A nanobody against a GNAT family N-acetyltransferase

The surface this nanobody covers is made of short strands and their connecting loops on the target, a GNAT family N-acetyltransferase. It mixes nonpolar side chains with charged ones and exposed backbone.

Target sequence: MGRLIRLDRTGHTTLTEWSATDPEAHETAAAAFRRELDSGMLASAPQADGTAEVVRELPVDAELVVLRRPIAGG

Starting nanobody: QVQLQESGGGLVMTGGSLRLSCAVSGRTDSLFNAAWFRQAPGKEREFVSGMNLILDRTYSADSVKDRFTISRDKTKNTVYLQMNSLKPEDTAVYYCAAGEKVATGVSTDPNDYDYWGQGTQVTVSS

This is the structural model for those sequences.
Amino acid sequence: MGRLIRLDRTGHTTLTEWSATDPEAHETAAAAFRRELDSGMLASAPQADGTAEVVRELPVDAELVVLRRPIAGG
Amino acid sequence: QVQLQESGGGLVMTGGSLRLSCAVSGRTDSLFNAAWFRQAPGKEREFVSGMNLILDRTYSADSVKDRFTISRDKTKNTVYLQMNSLKPEDTAVYYCAAGEKVATGVSTDPNDYDYWGQGTQVTVSS
Repeated sequence: MGRLIRLDRTGHTTLTEWSATDPEAHETAAAAFRRELDSGMLASAPQADGTAEVVRELPVDAELVVLRRPIAGG
Repeated sequence: QVQLQESGGGLVMTGGSLRLSCAVSGRTDSLFNAAWFRQAPGKEREFVSGMNLILDRTYSADSVKDRFTISRDKTKNTVYLQMNSLKPEDTAVYYCAAGEKVATGVSTDPNDYDYWGQGTQVTVSS
């Protein structure tokens, strides 16, 4: 089960969920993910220890994908 | 700002049970992790049990994993530690901690937690 969240200064919002065994749920989540990237959000997939990789496609096997606005100057 | 307040500590006989509560107030939507730590006199603070509040994943130290269970009640903004089969070596001040770090696991490092309660004493007599 994967979860796409958006972070902002007020906390987090769950946008959608998917699983590797439900291709329609992943396709729907991927469409939402693409819309967020197109609006200028950055996406990352954190690991157990909090280190994260930037992602440009929604990984089927990720447990958590996090969207946030880019930091100015970075 | 987030404030944590522990309650439920006390004196209990070996083999008994206690449930600790941690009331969380303030900007609770920014919290992604909660945990219980403990510190006995003359020892360093040690991890007991923790919870990833996004994924509801839990992890407990080996010394307590069959006896202690962390849980939460979102409607009350409260985190709990159910302690069963208590032993004298469980005697300590127990601290609730919470953090904003985003991860898929549960950290055992106290430096990963941003907010701390004042502690509640648990004393287990033989």

Residues are numbered sequentially along each chain, not by an antibody scheme. Nothing here is measured: structures and outcomes alike are computed predictions.

At the start, the binder's CDR1 loop lays Phe32 against target Leu7 and His12, while Arg27 hydrogen-bonds to the target's Arg9 backbone. In CDR2, the Ile54 backbone bonds to target Arg3, and Arg57 forms a salt bridge with target Glu63. CDR3 follows the target from Pro46 to Asp49, largely through backbone hydrogen bonds. Every mutation is in the binder, and each mutant is compared with the parent sequence, the best design so far.

The isoleucine 54 to leucine mutant is set against the parent sequence, and its predicted binding is superior. This CDR2 residue keeps its backbone bond to target Arg3 and now also packs against Ile5 and His12. Leucine branches farther from the backbone, which may suit this largely nonpolar patch. Binder Asp29 settles against target Arg9, and binder Leu55 against Arg3 and Leu64, although Arg27 loses its hydrogen bond and Phe32 leaves His12. Leu54 is carried forward.

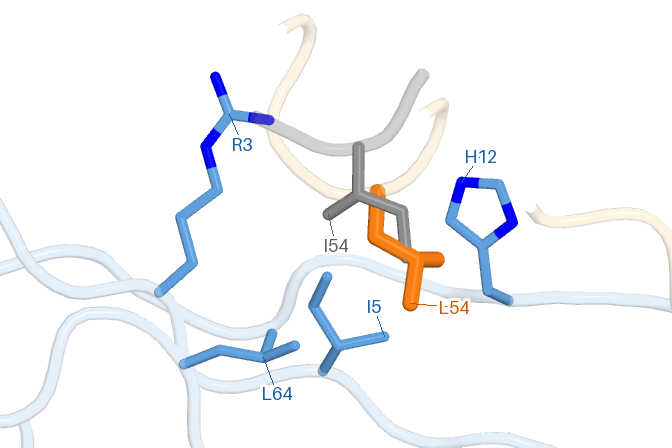
Isoleucine 54 to leucine, with the old side chain gray, the new one orange, and target Arg3, Ile5, His12 and Leu64 blue. Here and below, any dashes link polar atoms that lie close in one sampled model; only those that persist from model to model count as bonds in the text.

Think of aspartate 29 to alanine as neutral for predicted binding. In CDR1, aspartate rests against target Arg9, whereas alanine touches neighboring Thr10. The negative charge apparently contributes little, despite the nearby arginine. The parent keeps Asp29.

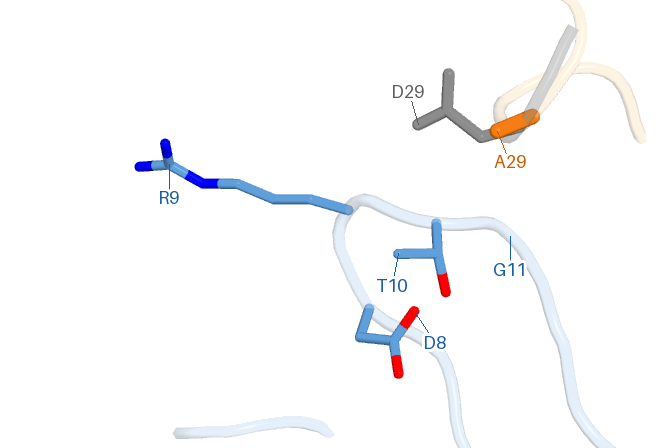
Aspartate 29 to alanine, beside target Asp8 through Gly11.

With leucine 54 changed to histidine, the binder is predicted to underperform the parent badly. No reliable bound arrangement emerges, so there are no new contacts to inspect. A flat, polar ring probably fits poorly where leucine meets target Ile5 and His12. Leu54 stays.

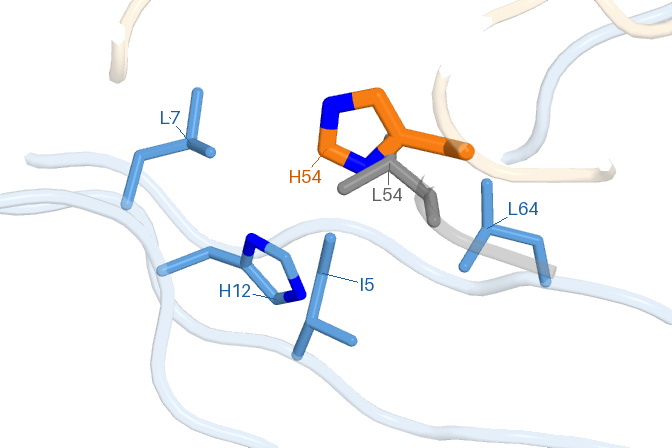
Leucine 54 to histidine, with target Ile5, Leu7, His12 and Leu64.

Once phenylalanine 32 becomes leucine and leucine 54 becomes methionine, the binder is expected to grip far more loosely. The model cannot place it with confidence. Both replacements are hydrophobic, but they reshape side chains that meet target Leu7 and the Ile5 patch, respectively. Either or both could be responsible, and neither is kept.

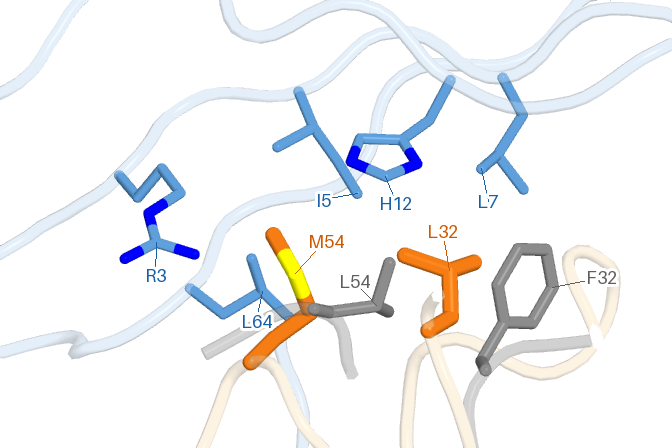
Phenylalanine 32 to leucine and leucine 54 to methionine, near target Arg3, Ile5, Leu7, His12 and Leu64.

Where valine 102 becomes glutamine and alanine 103 becomes asparagine, predicted affinity falls sharply. In the parent's CDR3, valine sits against target Pro46 and Val66, while alanine skims Pro46 through Gly50 and Leu64. The mutant has no dependable docking. Larger, polar amides may be hard to accommodate here, though their separate effects are unknown. Both are dropped.

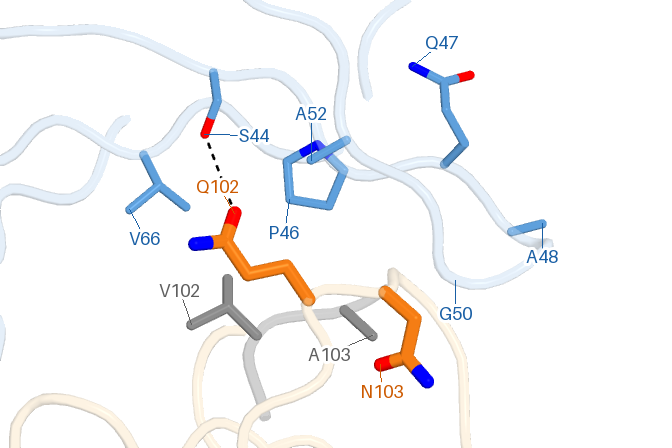
Valine 102 to glutamine and alanine 103 to asparagine, among target Ser44, Pro46, Gln47, Ala48, Gly50, Ala52 and Val66.

Bearing leucine 54 to proline, the binder is modelled to bind much less strongly. Its position on the target becomes uncertain. Proline constrains the backbone and lacks an amide hydrogen, which could disturb the bond to target Arg3, and it has less reach toward Ile5 and His12. The parent is unchanged.

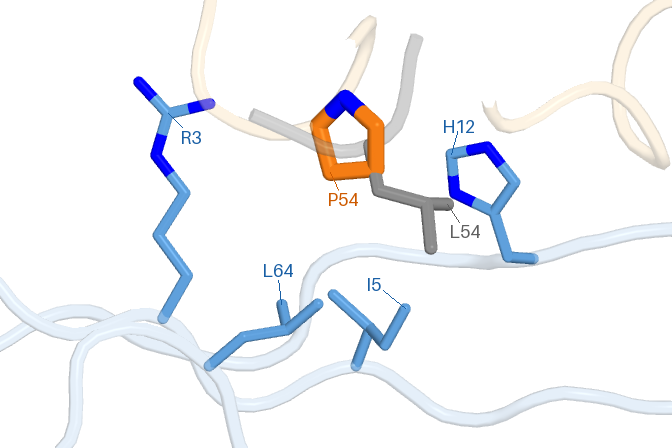
Leucine 54 to proline, with target Arg3, Ile5, His12 and Leu64.

The phenylalanine 32 to tyrosine mutant is compared with the parent, and its computed binding is inferior. The binder docks differently: instead of meeting target Leu7, the ring lies against target Ala32 and Arg35 and hydrogen-bonds to Glu36. The added hydroxyl may be unwelcome at the original nonpolar contact. Notice that a new hydrogen bond need not mean a better design. Phe32 stays.

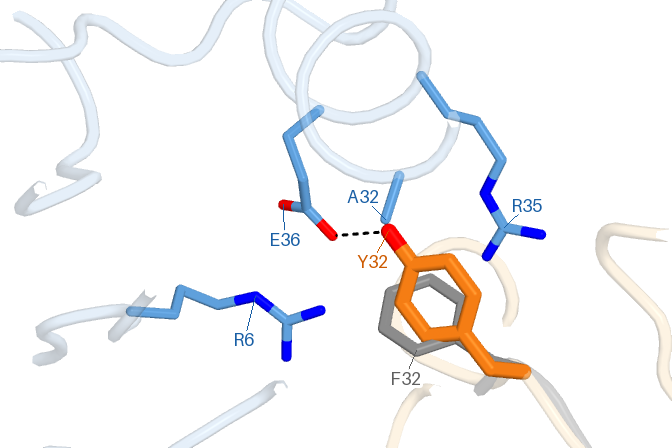
Phenylalanine 32 to tyrosine, with the old binder laid onto the new pose, near target Arg6, Ala32, Arg35 and Glu36.

Think of aspartate 29 to serine as leaving predicted binding about where it is. Serine trades packing against target Arg9 for a hydrogen bond to its backbone and contact with Thr10. As with alanine, the exchange seems roughly even, suggesting a tolerant position. Asp29 remains.

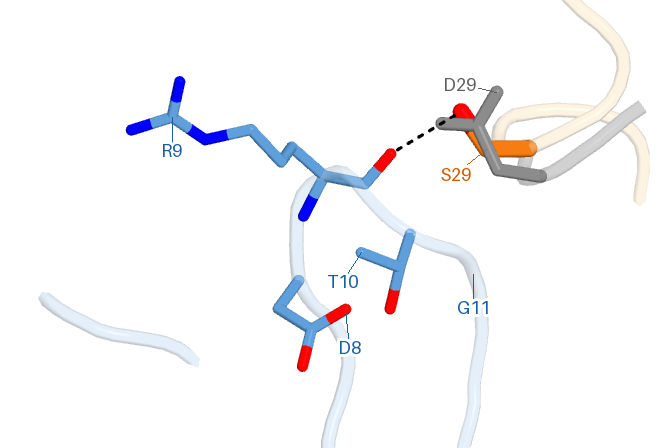
Aspartate 29 to serine, beside target Asp8 through Gly11.

Assessed with leucine 54 to threonine and leucine 55 to methionine, the binder falls far short of the parent in the prediction. No trustworthy complex results. Threonine is shorter and more polar than the leucine that meets target Ile5 and His12, while methionine alters the side chain lying against Arg3 and Leu64. The blame cannot be divided, and both leucines stay.

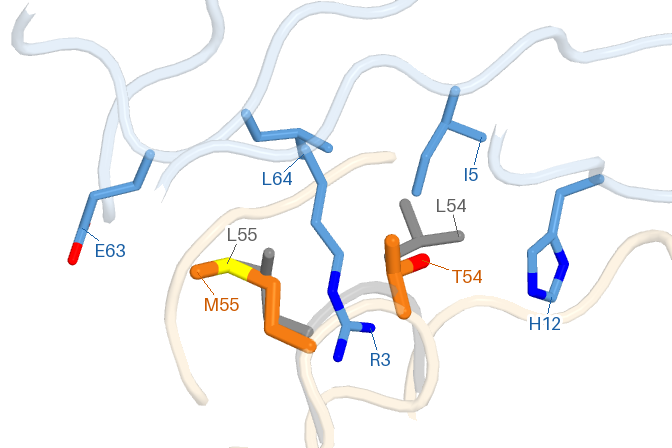
Leucine 54 to threonine and leucine 55 to methionine, laid onto the parent's pose, with target Arg3, Ile5, His12, Glu63 and Leu64.

Once leucine 53 becomes isoleucine, the binder is predicted to grip more tightly than the parent does. This CDR2 residue only grazes target His12 before and after, so the contacts do not explain the gain. Branching nearer the backbone might steady the loop, but that is conjecture. Ile53 joins Leu54 in the parent sequence.

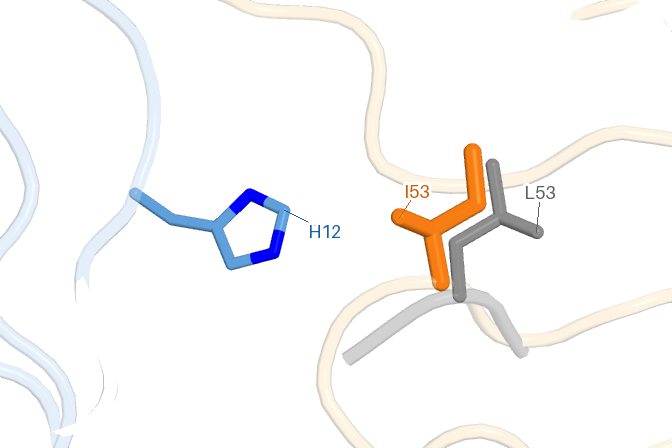
Leucine 53 to isoleucine, near target His12.

Where leucine 55 becomes arginine, computed affinity drops steeply. Leucine lies against target Arg3 and Leu64. Arginine still touches Leu64, adds packing with Glu63, and hydrogen-bonds to the backbones of Met1 and Glu63, but it brings a positive charge close to Arg3. Elsewhere, binder Asp29 gains target Thr10 and Leu54 gains Leu64, while Val102 loses Val66. Charge repulsion plausibly outweighs the additions, and Leu55 stays.

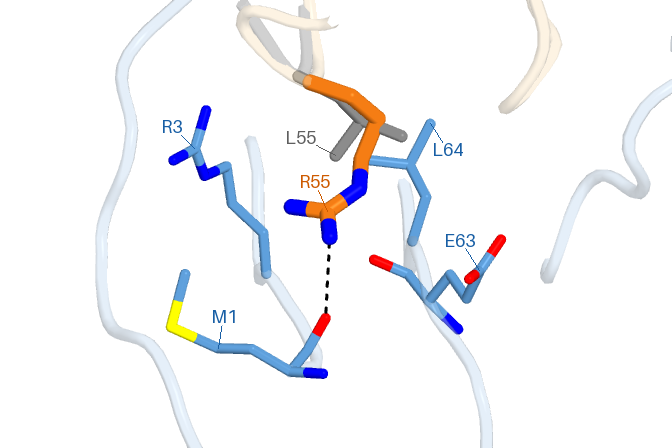
Leucine 55 to arginine, with target Met1, Arg3, Glu63 and Leu64.

Carrying leucine 54 to glutamine, the binder is expected to bind far more weakly. The model finds no convincing placement. Glutamine is close to leucine in size but puts a polar amide toward target Ile5. Taken with the other mutants here, this suggests a need for both nonpolar character and the right shape. Leu54 is retained.

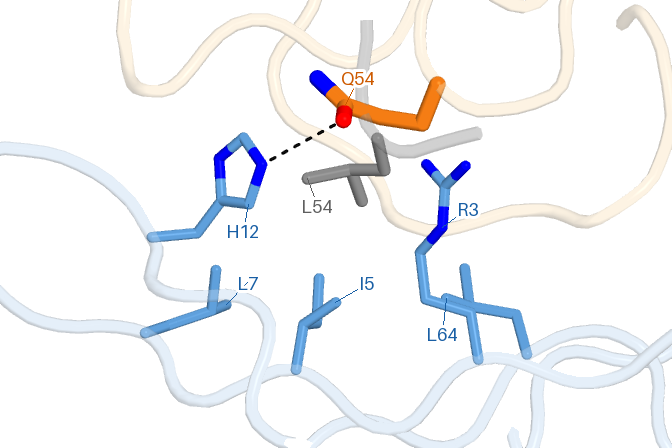
Leucine 54 to glutamine, with target Arg3, Ile5, Leu7, His12 and Leu64.

The phenylalanine 32 to valine mutant is set beside the parent, and its predicted binding is much poorer. Its docking is unresolved. Valine is hydrophobic but far smaller, and may fail to fill the space the ring occupies against target Leu7. The mutation is discarded.

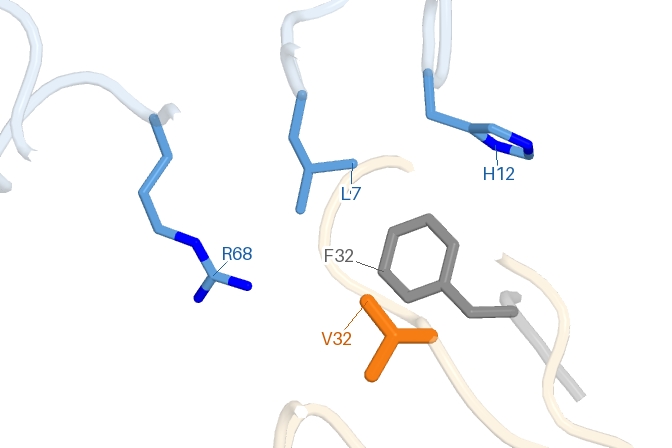
Phenylalanine 32 to valine, near target Leu7, His12 and Arg68.

Think of aspartate 29 to glutamate, together with alanine 103 to glycine, as a downgrade to predicted binding. Glutamate rests against target Arg9 as aspartate does, while glycine brushes only Pro46 and Leu64. Binder Lys101 loses its bond to the Asp49 backbone, Val102 leaves Pro46, and Thr104 loses its backbone pairing with Gln47. Losses clustered in CDR3 hint that glycine loosens this loop, but no mutant isolates it. Neither change is kept.

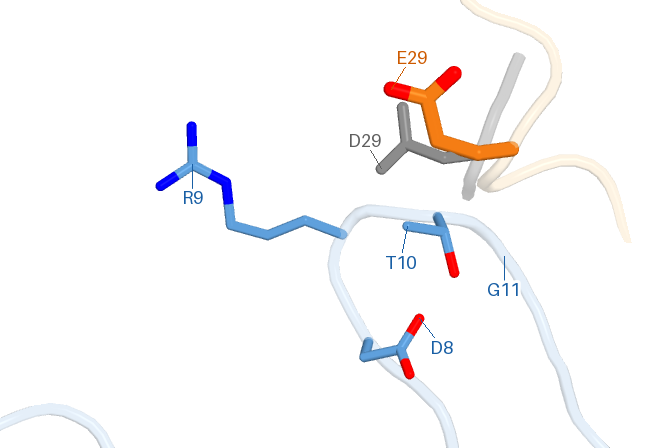
Aspartate 29 to glutamate, beside target Asp8 through Gly11.

Tested with phenylalanine 32 to methionine, the binder is computed to perform far below the parent. No credible bound structure appears. Methionine offers nonpolar length without a rigid, flat face, so the contact with target Leu7 seems to need phenylalanine's shape as well as its hydrophobicity. Phe32 remains.

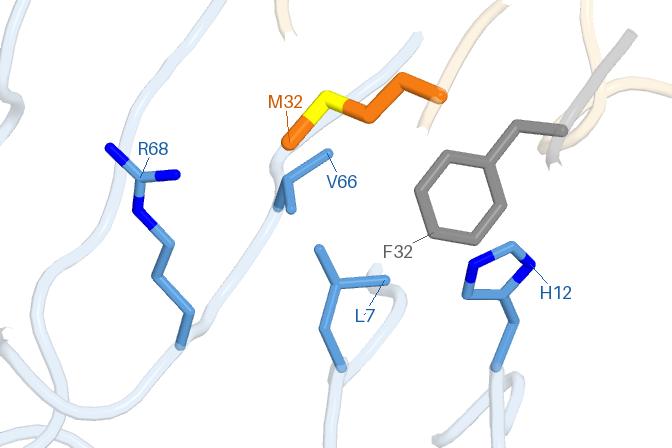
Phenylalanine 32 to methionine, near target Leu7, His12, Val66 and Arg68.

Once alanine 103 becomes serine and glycine 105 becomes alanine, the binder is modelled to hold the target more tightly. Both new side chains pack against target Ala48, where Ala103 made only glancing contact and Gly105 formed a backbone hydrogen bond, now gone. Binder Leu54 gains target Leu64, while Val102 loses Val66 and Thr104 gives up a bond to the Gln47 backbone, though their backbone-to-backbone pairing survives. Small additions may fit this loop more snugly, but neither can be credited alone. Both are carried forward.

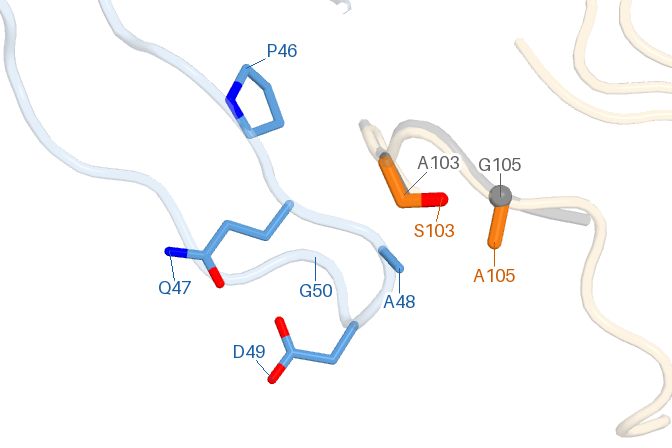
Alanine 103 to serine and glycine 105 to alanine, along target Pro46 through Gly50.

The best design overall therefore carries Ile53, Leu54, Ser103 and Ala105. It is predicted to bind far better than the start, with a confidently modelled interface.

Final nanobody: QVQLQESGGGLVMTGGSLRLSCAVSGRTDSLFNAAWFRQAPGKEREFVSGMNILLDRTYSADSVKDRFTISRDKTKNTVYLQMNSLKPEDTAVYYCAAGEKVSTAVSTDPNDYDYWGQGTQVTVSS

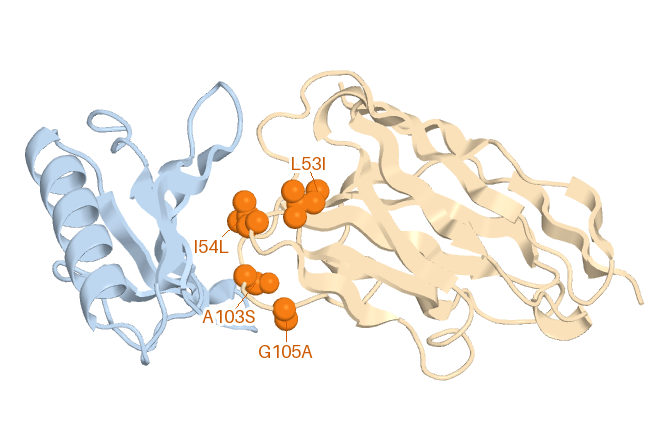
The final complex, with the target pale blue, the binder pale orange, and side chains that differ from the start as orange spheres.

For this target, the predictions favor a closely fitted nonpolar center: binder Phe32 against target Leu7, Leu54 against Ile5, His12 and Leu64 with its backbone bonded to Arg3, and Leu55 against Arg3 and Leu64. Isoleucine is preferred at neighboring position 53. Around this center, the final model has salt bridges from binder Asp56 to target Arg3 and from Arg57 to Glu63, although neither position was varied.

In CDR3, the predictions favor Val102 against target Pro46 and the small Ser103 and Ala105 pair against Ala48, with Lys101 and Thr104 bonding to the target's backbone. Position 29 is forgiving, accepting aspartate, alanine or serine. They disfavor tyrosine, valine or methionine at 32, polar residues or proline at 54, a positive charge at 55 beside target Arg3, and larger amides placed together at 102 and 103.